Interviewer: What is the target, and where does the binder sit?

Designer: It is an HRDC domain-containing protein from Chryseobacterium, possibly just one domain of it. The binder, an antibody Fv, covers a mostly helical surface rich in glutamates. Structures and outcomes alike are computed, with no experiment behind them.

Interviewer: The target sequence is MMKIKVLQIRISERFQHPDECLVNDFLDRHEIIQMNAKLIEDETNYWSILIYYKNKSASTVPQKFFVASEKELSEDEKLIFSELRKWRMSKSKDLRLMPFMICHNTHLFSIAKYKPQTAEELLHIKGFNESKIKKYGLEIIEVLQNV

The starting binder, numbered sequentially along each chain, is VH: QVQLQQSDAELVKPGASVKISCKASGYTYTFVKFHWVKQKPEQGLEWIGYINLENGETKYNEKFKGKATLTADKSSSTAYMQLNSLTSEDSAVYFCKMGNIAYWGQGTTLTVSS VL: DIVMTQSQKFMSTSLGNRVSVTCKASQNIRGLLAWFQQKPGQSPKTLIYSARWQYSGVPDRFTGSGSGTDFTLTINNVQSEDLAEYFCQQNLQLPLTFGGGTKLEIK

The first trial combines heavy T28L with light L32R/W53Y. What happens?

Designer: A large predicted loss. In the parent sequence, light Trp53 in CDR-L2 lies against target Ala119, Glu120, Leu123, Glu130 and Ile133 and hydrogen bonds to Glu120. Light Leu32 rests on target Gln117 and Thr118, while heavy Thr28 grazes Ser90. The variant has no reliable pose. Shrinking the broad indole may matter, but the replacements cannot be separated.

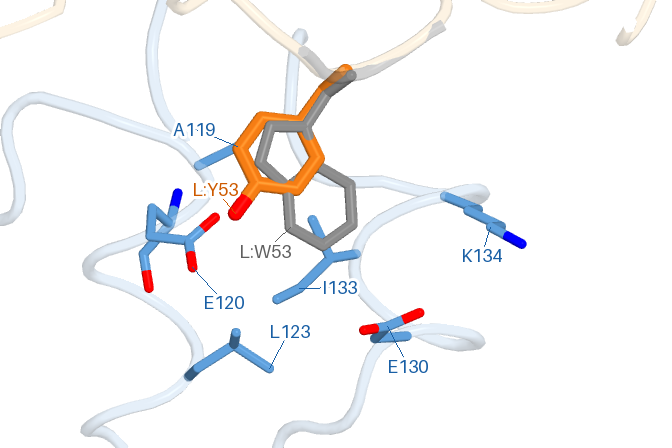
Light W53Y is overlaid near target Ala119, Glu120 and Ile133, with the old side chain gray, the new one orange and target residues blue. Here and below, any dashes link polar atoms that lie close in one sampled model; the description keeps to bonds found in a majority of the models.

Interviewer: What about light L32N alone?

Designer: It is predicted to bind better and becomes the parent sequence. Leucine in CDR-L1 packs against target Gln117 and Thr118, whereas asparagine only brushes them. A polar amide may suit this polar loop, though the contacts themselves do not explain the gain.

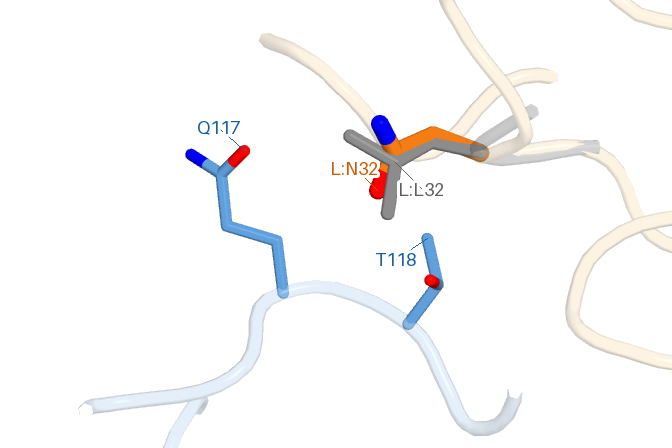
Light L32N is overlaid beside target Gln117 and Thr118.

Interviewer: And heavy Y29K with light Y55A?

Designer: The pair is predicted to be neutral, so the parent sequence stays. Heavy Tyr29 in CDR-H1 covers target Trp87 and Val143, and light Tyr55 meets Leu138. Neither new residue keeps a steady contact, although heavy Ala102 gains packing against target Glu142. Both rings appear dispensable.

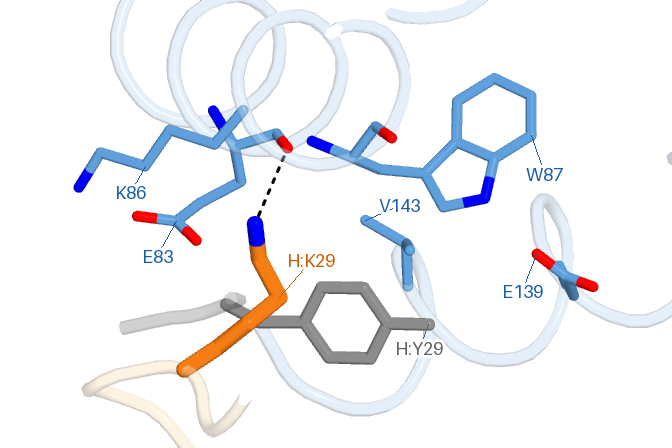
Heavy Y29K is shown near target Glu83, Trp87 and Val143.

Interviewer: How does heavy N100H fare with light R30S/W53I?

Designer: It is strongly disfavored by the calculation. Heavy Asn100 in CDR-H3 ordinarily bonds through its backbone to target Glu142 and leans on Gln145, while light Arg30 just reaches Gln117. No dependable pose emerges. Isoleucine lacks both the flat face and the hydrogen bond donor of light Trp53, a plausible but unisolated cause.

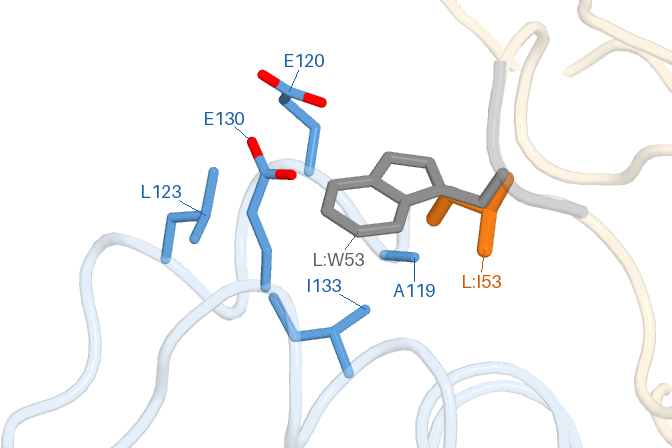
Light W53I is overlaid near target Ala119, Glu120 and Ile133.

Interviewer: What follows from light Y49I/W53N?

Designer: Another large predicted loss. Light Tyr49, a framework residue, packs against target Ala119, Gly137 and Leu138 and hydrogen bonds to the backbone of Ile133 and Leu138. Removing it together with Trp53 strips two aromatic rings from one patch, which may be why the binder cannot be placed with confidence.

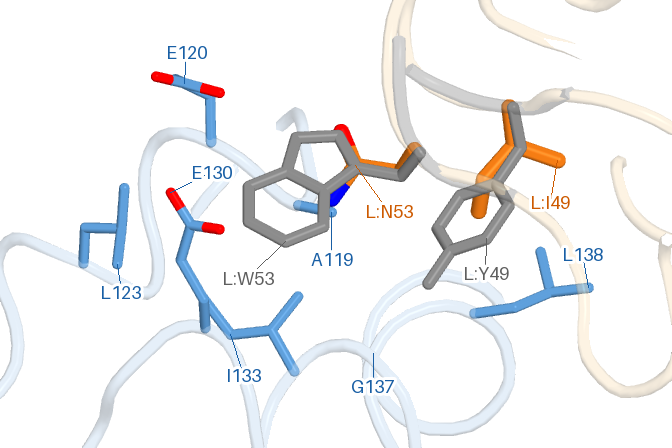
Light Y49I/W53N is overlaid near target Ala119, Ile133 and Leu138.

Interviewer: Then heavy N100G with light Y55N?

Designer: This is predicted to be neutral and is not kept. Heavy Gly100 gives up packing on target Gln145 but retains the bond to Glu142, which needs only backbone. Light Asn55 still meets target Leu138. In CDR-H1, Tyr29 trades target Trp87 for Asn146, and Phe31 gains a backbone bond to Glu83.

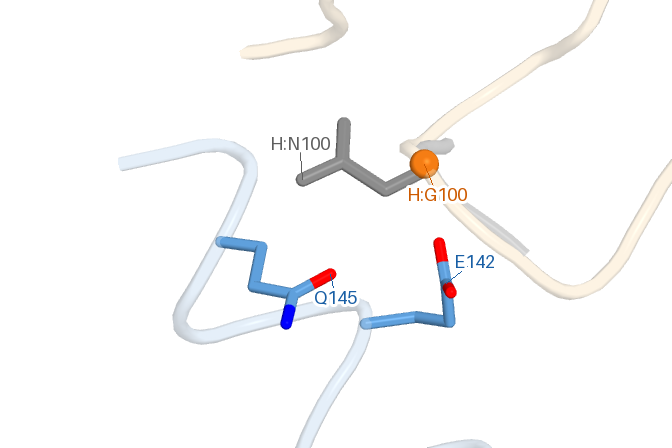
Heavy N100G is shown beside target Glu142 and Gln145.

Interviewer: What does heavy T28I/Y29L/K33I do?

Designer: It is predicted to destabilize the complex severely. In the parent sequence, heavy Thr28 skims target Lys86, Trp87 and Ser90, Tyr29 covers Trp87 and Val143, and Lys33 lies against Asn146. The variant yields no trustworthy pose. Since Tyr29 can be lost without penalty, I suspect the added hydrophobicity or the loss of Lys33.

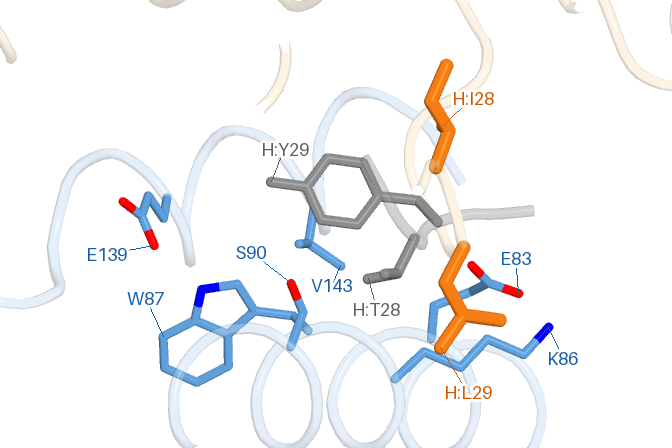
Heavy T28I/Y29L is overlaid near target Lys86, Trp87 and Ser90.

Interviewer: And heavy G99D?

Designer: It is predicted to bind worse. Glycine in CDR-H3 makes only glancing contact with target Glu142 and Asn146. Aspartate presses a negative charge against Glu142, and heavy Asn100 loses its backbone bond to that glutamate. Charge repulsion is the likely reason.

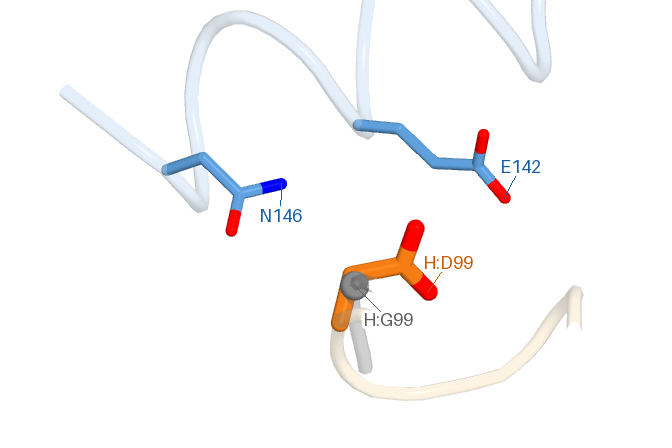
Heavy G99D is shown beside target Glu142 and Asn146.

Interviewer: How about light G31I?

Designer: The calculation strongly disfavors it. Glycine in CDR-L1 hardly reaches target Thr118, while isoleucine packs against Thr118 and Glu120. Yet light Arg52 loses its salt bridge to target Glu130, light Trp53 its packing on Glu120, and heavy Ala102 its backbone bond to Glu142. The branched side chain probably wedges the surfaces apart.

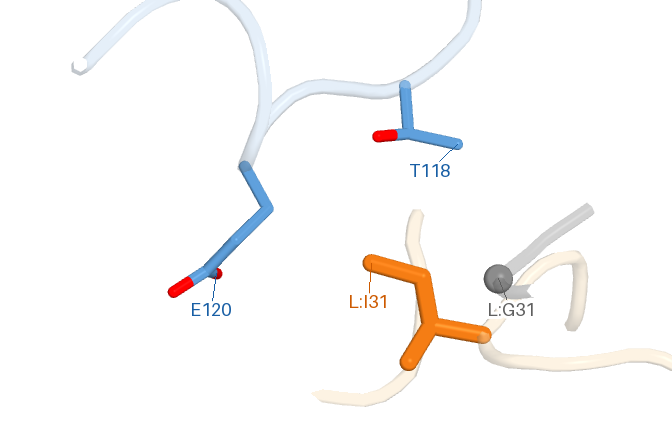
Light G31I is shown beside target Thr118 and Glu120.

Interviewer: What comes of heavy I101D/Y103S with light W53Y?

Designer: The combination is predicted to be highly deleterious. Heavy Ile101 packs on target Leu138 and bonds through its backbone to Glu142; aspartate does neither, plausibly because it suits neither a hydrophobic nor an acidic neighbor. Heavy Ser103 loses a faint contact with target Glu139, and Ala102 its bond to Glu142. Light Tyr53 still covers target Ala119, Glu120 and Ile133, but loses Leu123, Glu130 and the hydrogen bond to Glu120.

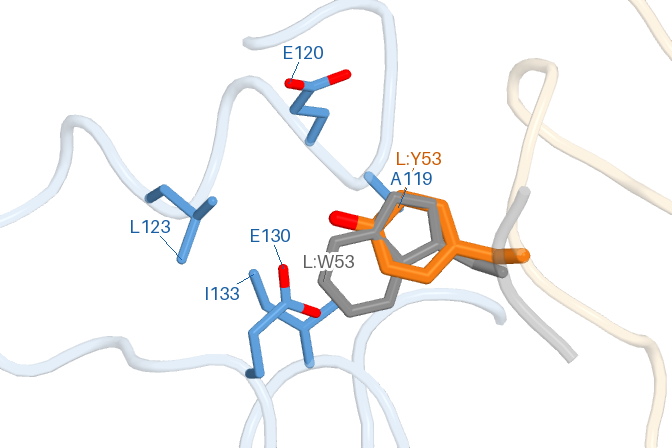
Light W53Y is shown near target Ala119, Glu120, Leu123 and Ile133.

Interviewer: And heavy T30P with light Y49D/W53Y?

Designer: A predicted loss, with a shifted pose. Heavy Thr30 only grazes target Glu83 and Lys86, whereas proline reaches Trp87, Glu142, Val143 and Asn146. Light Asp49 retains just the packing on target Leu138, and Tyr53 hydrogen bonds to Glu130 instead of Glu120. Heavy Ile101 leaves target Leu138, and both it and Ala102 lose their bonds to Glu142. The new contacts apparently cannot compensate.

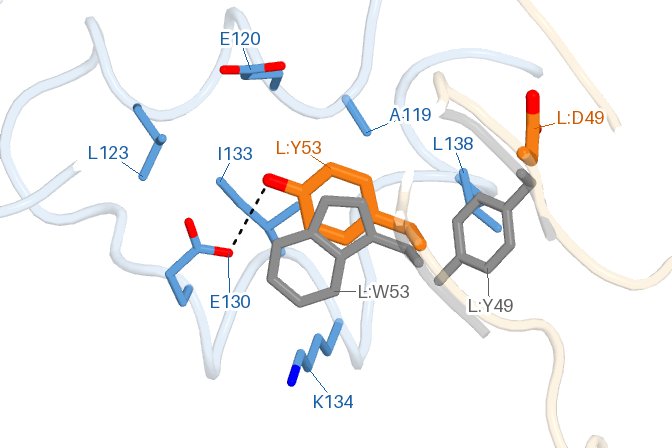
Light Y49D/W53Y is overlaid near target Glu120, Glu130 and Leu138.

Interviewer: What about heavy A102F with light Y49W/S50N?

Designer: This is predicted to bind worse. Heavy residue 102 exchanges its backbone bond to target Glu142 for packing on Leu138. Light Trp49 keeps the tyrosine's packing without its hydrogen bonds, and Asn50 holds target Ala119 but lets go of Thr118. Although heavy Thr30 gains contacts, heavy Ile101 loses its bond to target Glu142 and light Trp53 its bond to Glu120. Crowding could be responsible.

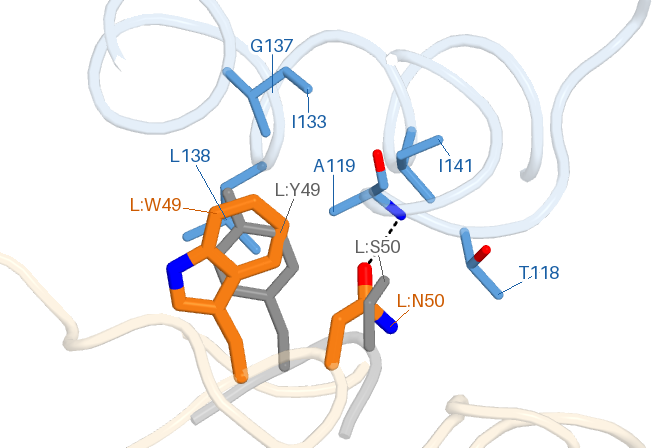
Light Y49W/S50N is shown near target Thr118, Ala119 and Leu138.

Interviewer: How does heavy Y29Q/N100L turn out?

Designer: It is predicted to stabilize the complex and becomes the parent sequence. Heavy Gln29 swaps packing on target Trp87 and Val143 for hydrogen bonds to the side chain and backbone of Glu83, to which heavy Phe31 adds a backbone bond. Heavy Leu100 preserves the contacts with target Glu142 and Gln145. The amide looks well matched to Glu83, but neither replacement is tested alone.

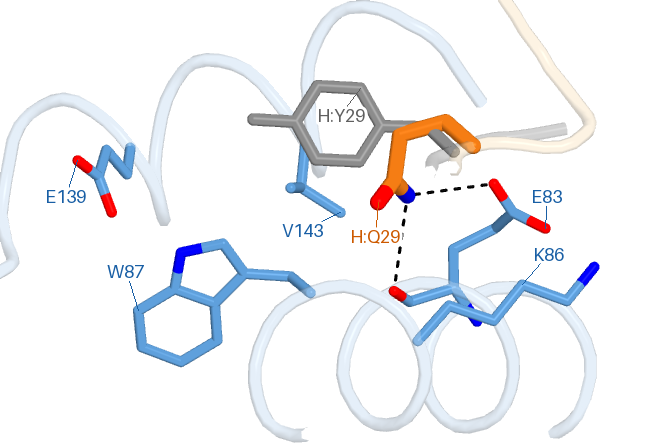
Heavy Y29Q is shown near target Glu83, Lys86 and Trp87.

Interviewer: And light N91D?

Designer: It is predicted to be neutral and is left behind. Asparagine in CDR-L3 scarcely reaches target Gln117, and aspartate has no steady contact. The charge is probably too peripheral to matter.

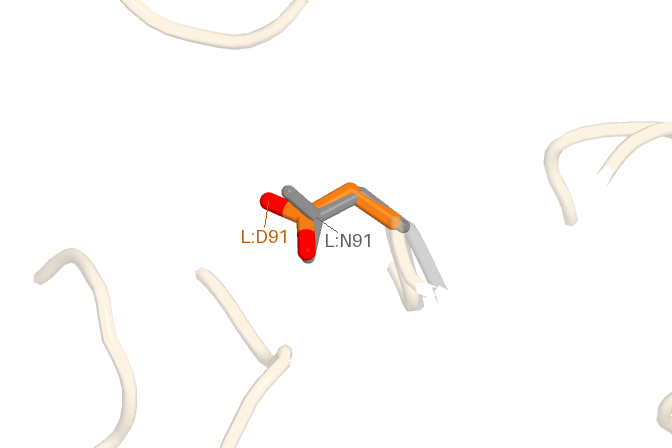
Light N91D is overlaid, with no target residue close enough to be drawn.

Interviewer: What does light Y49S/R52K/N91Q give?

Designer: A predicted gain, and it is carried forward. Light Ser49 keeps only the packing on target Leu138, Lys52 retains the salt bridge to Glu120 but not Glu130, and Gln91 makes no steady contact. Heavy Leu100 loses its bond to target Glu142. However, heavy Ile101 gains packing on target Ile141 and Glu142, and light Trp53 reaches Leu138. The small serine may let these neighbors settle closer, though no variant isolates its effect.

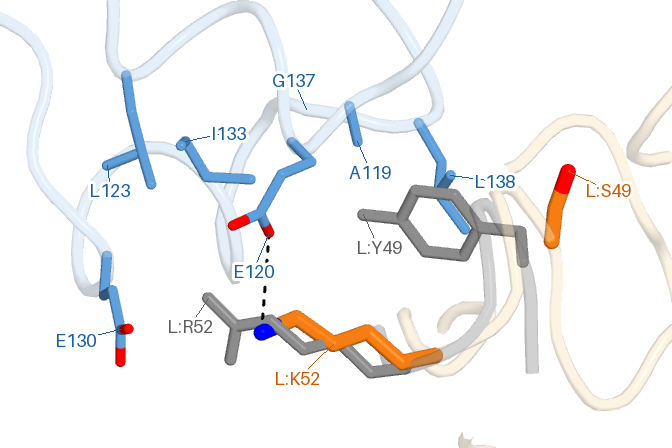
Light Y49S/R52K is shown near target Glu120, Glu130 and Leu138.

Interviewer: Which design is best overall?

Designer: That one, carrying heavy Y29Q/N100L and light L32N/Y49S/R52K/N91Q. It has a confidently modelled interface and is predicted to bind far better than the start. Its sequence is VH: QVQLQQSDAELVKPGASVKISCKASGYTQTFVKFHWVKQKPEQGLEWIGYINLENGETKYNEKFKGKATLTADKSSSTAYMQLNSLTSEDSAVYFCKMGLIAYWGQGTTLTVSS VL: DIVMTQSQKFMSTSLGNRVSVTCKASQNIRGNLAWFQQKPGQSPKTLISSAKWQYSGVPDRFTGSGSGTDFTLTINNVQSEDLAEYFCQQQLQLPLTFGGGTKLEIK

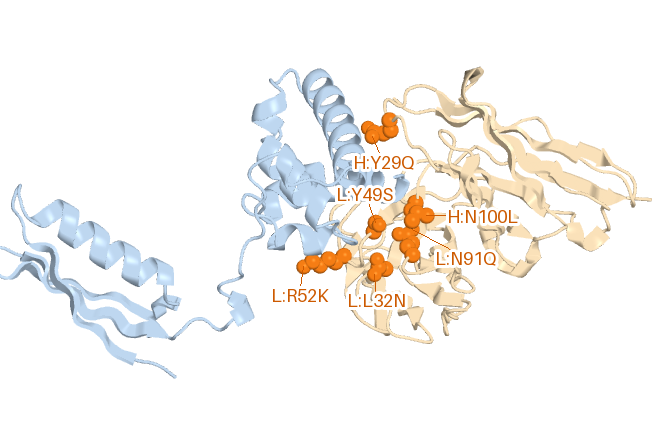
The final complex shows the target in pale blue, the binder in pale orange and side chains that differ from the start as orange spheres.

Interviewer: So what does this target want from a binder?

Designer: The predictions favor tryptophan at light 53, spanning target Ala119, Ile133 and Leu138 while bonding to Glu120. Every trial replacing it is a predicted loss, though always alongside other replacements. Around it, they favor a positive charge at light 52 facing target Glu120, serines at light 49 and 50, and asparagine at light 32.

On the heavy chain, they favor hydrophobic Ile101 against target Leu138 and Ile141, with its backbone and that of small Ala102 bonding to Glu142. Polar Gln29 and Thr30 engage target Glu83, and Lys33 meets Gln145 and Asn146.

The calculation disfavors a negative charge beside target Glu142, branched bulk at light Gly31 and, less certainly, several hydrophobic replacements together in CDR-H1.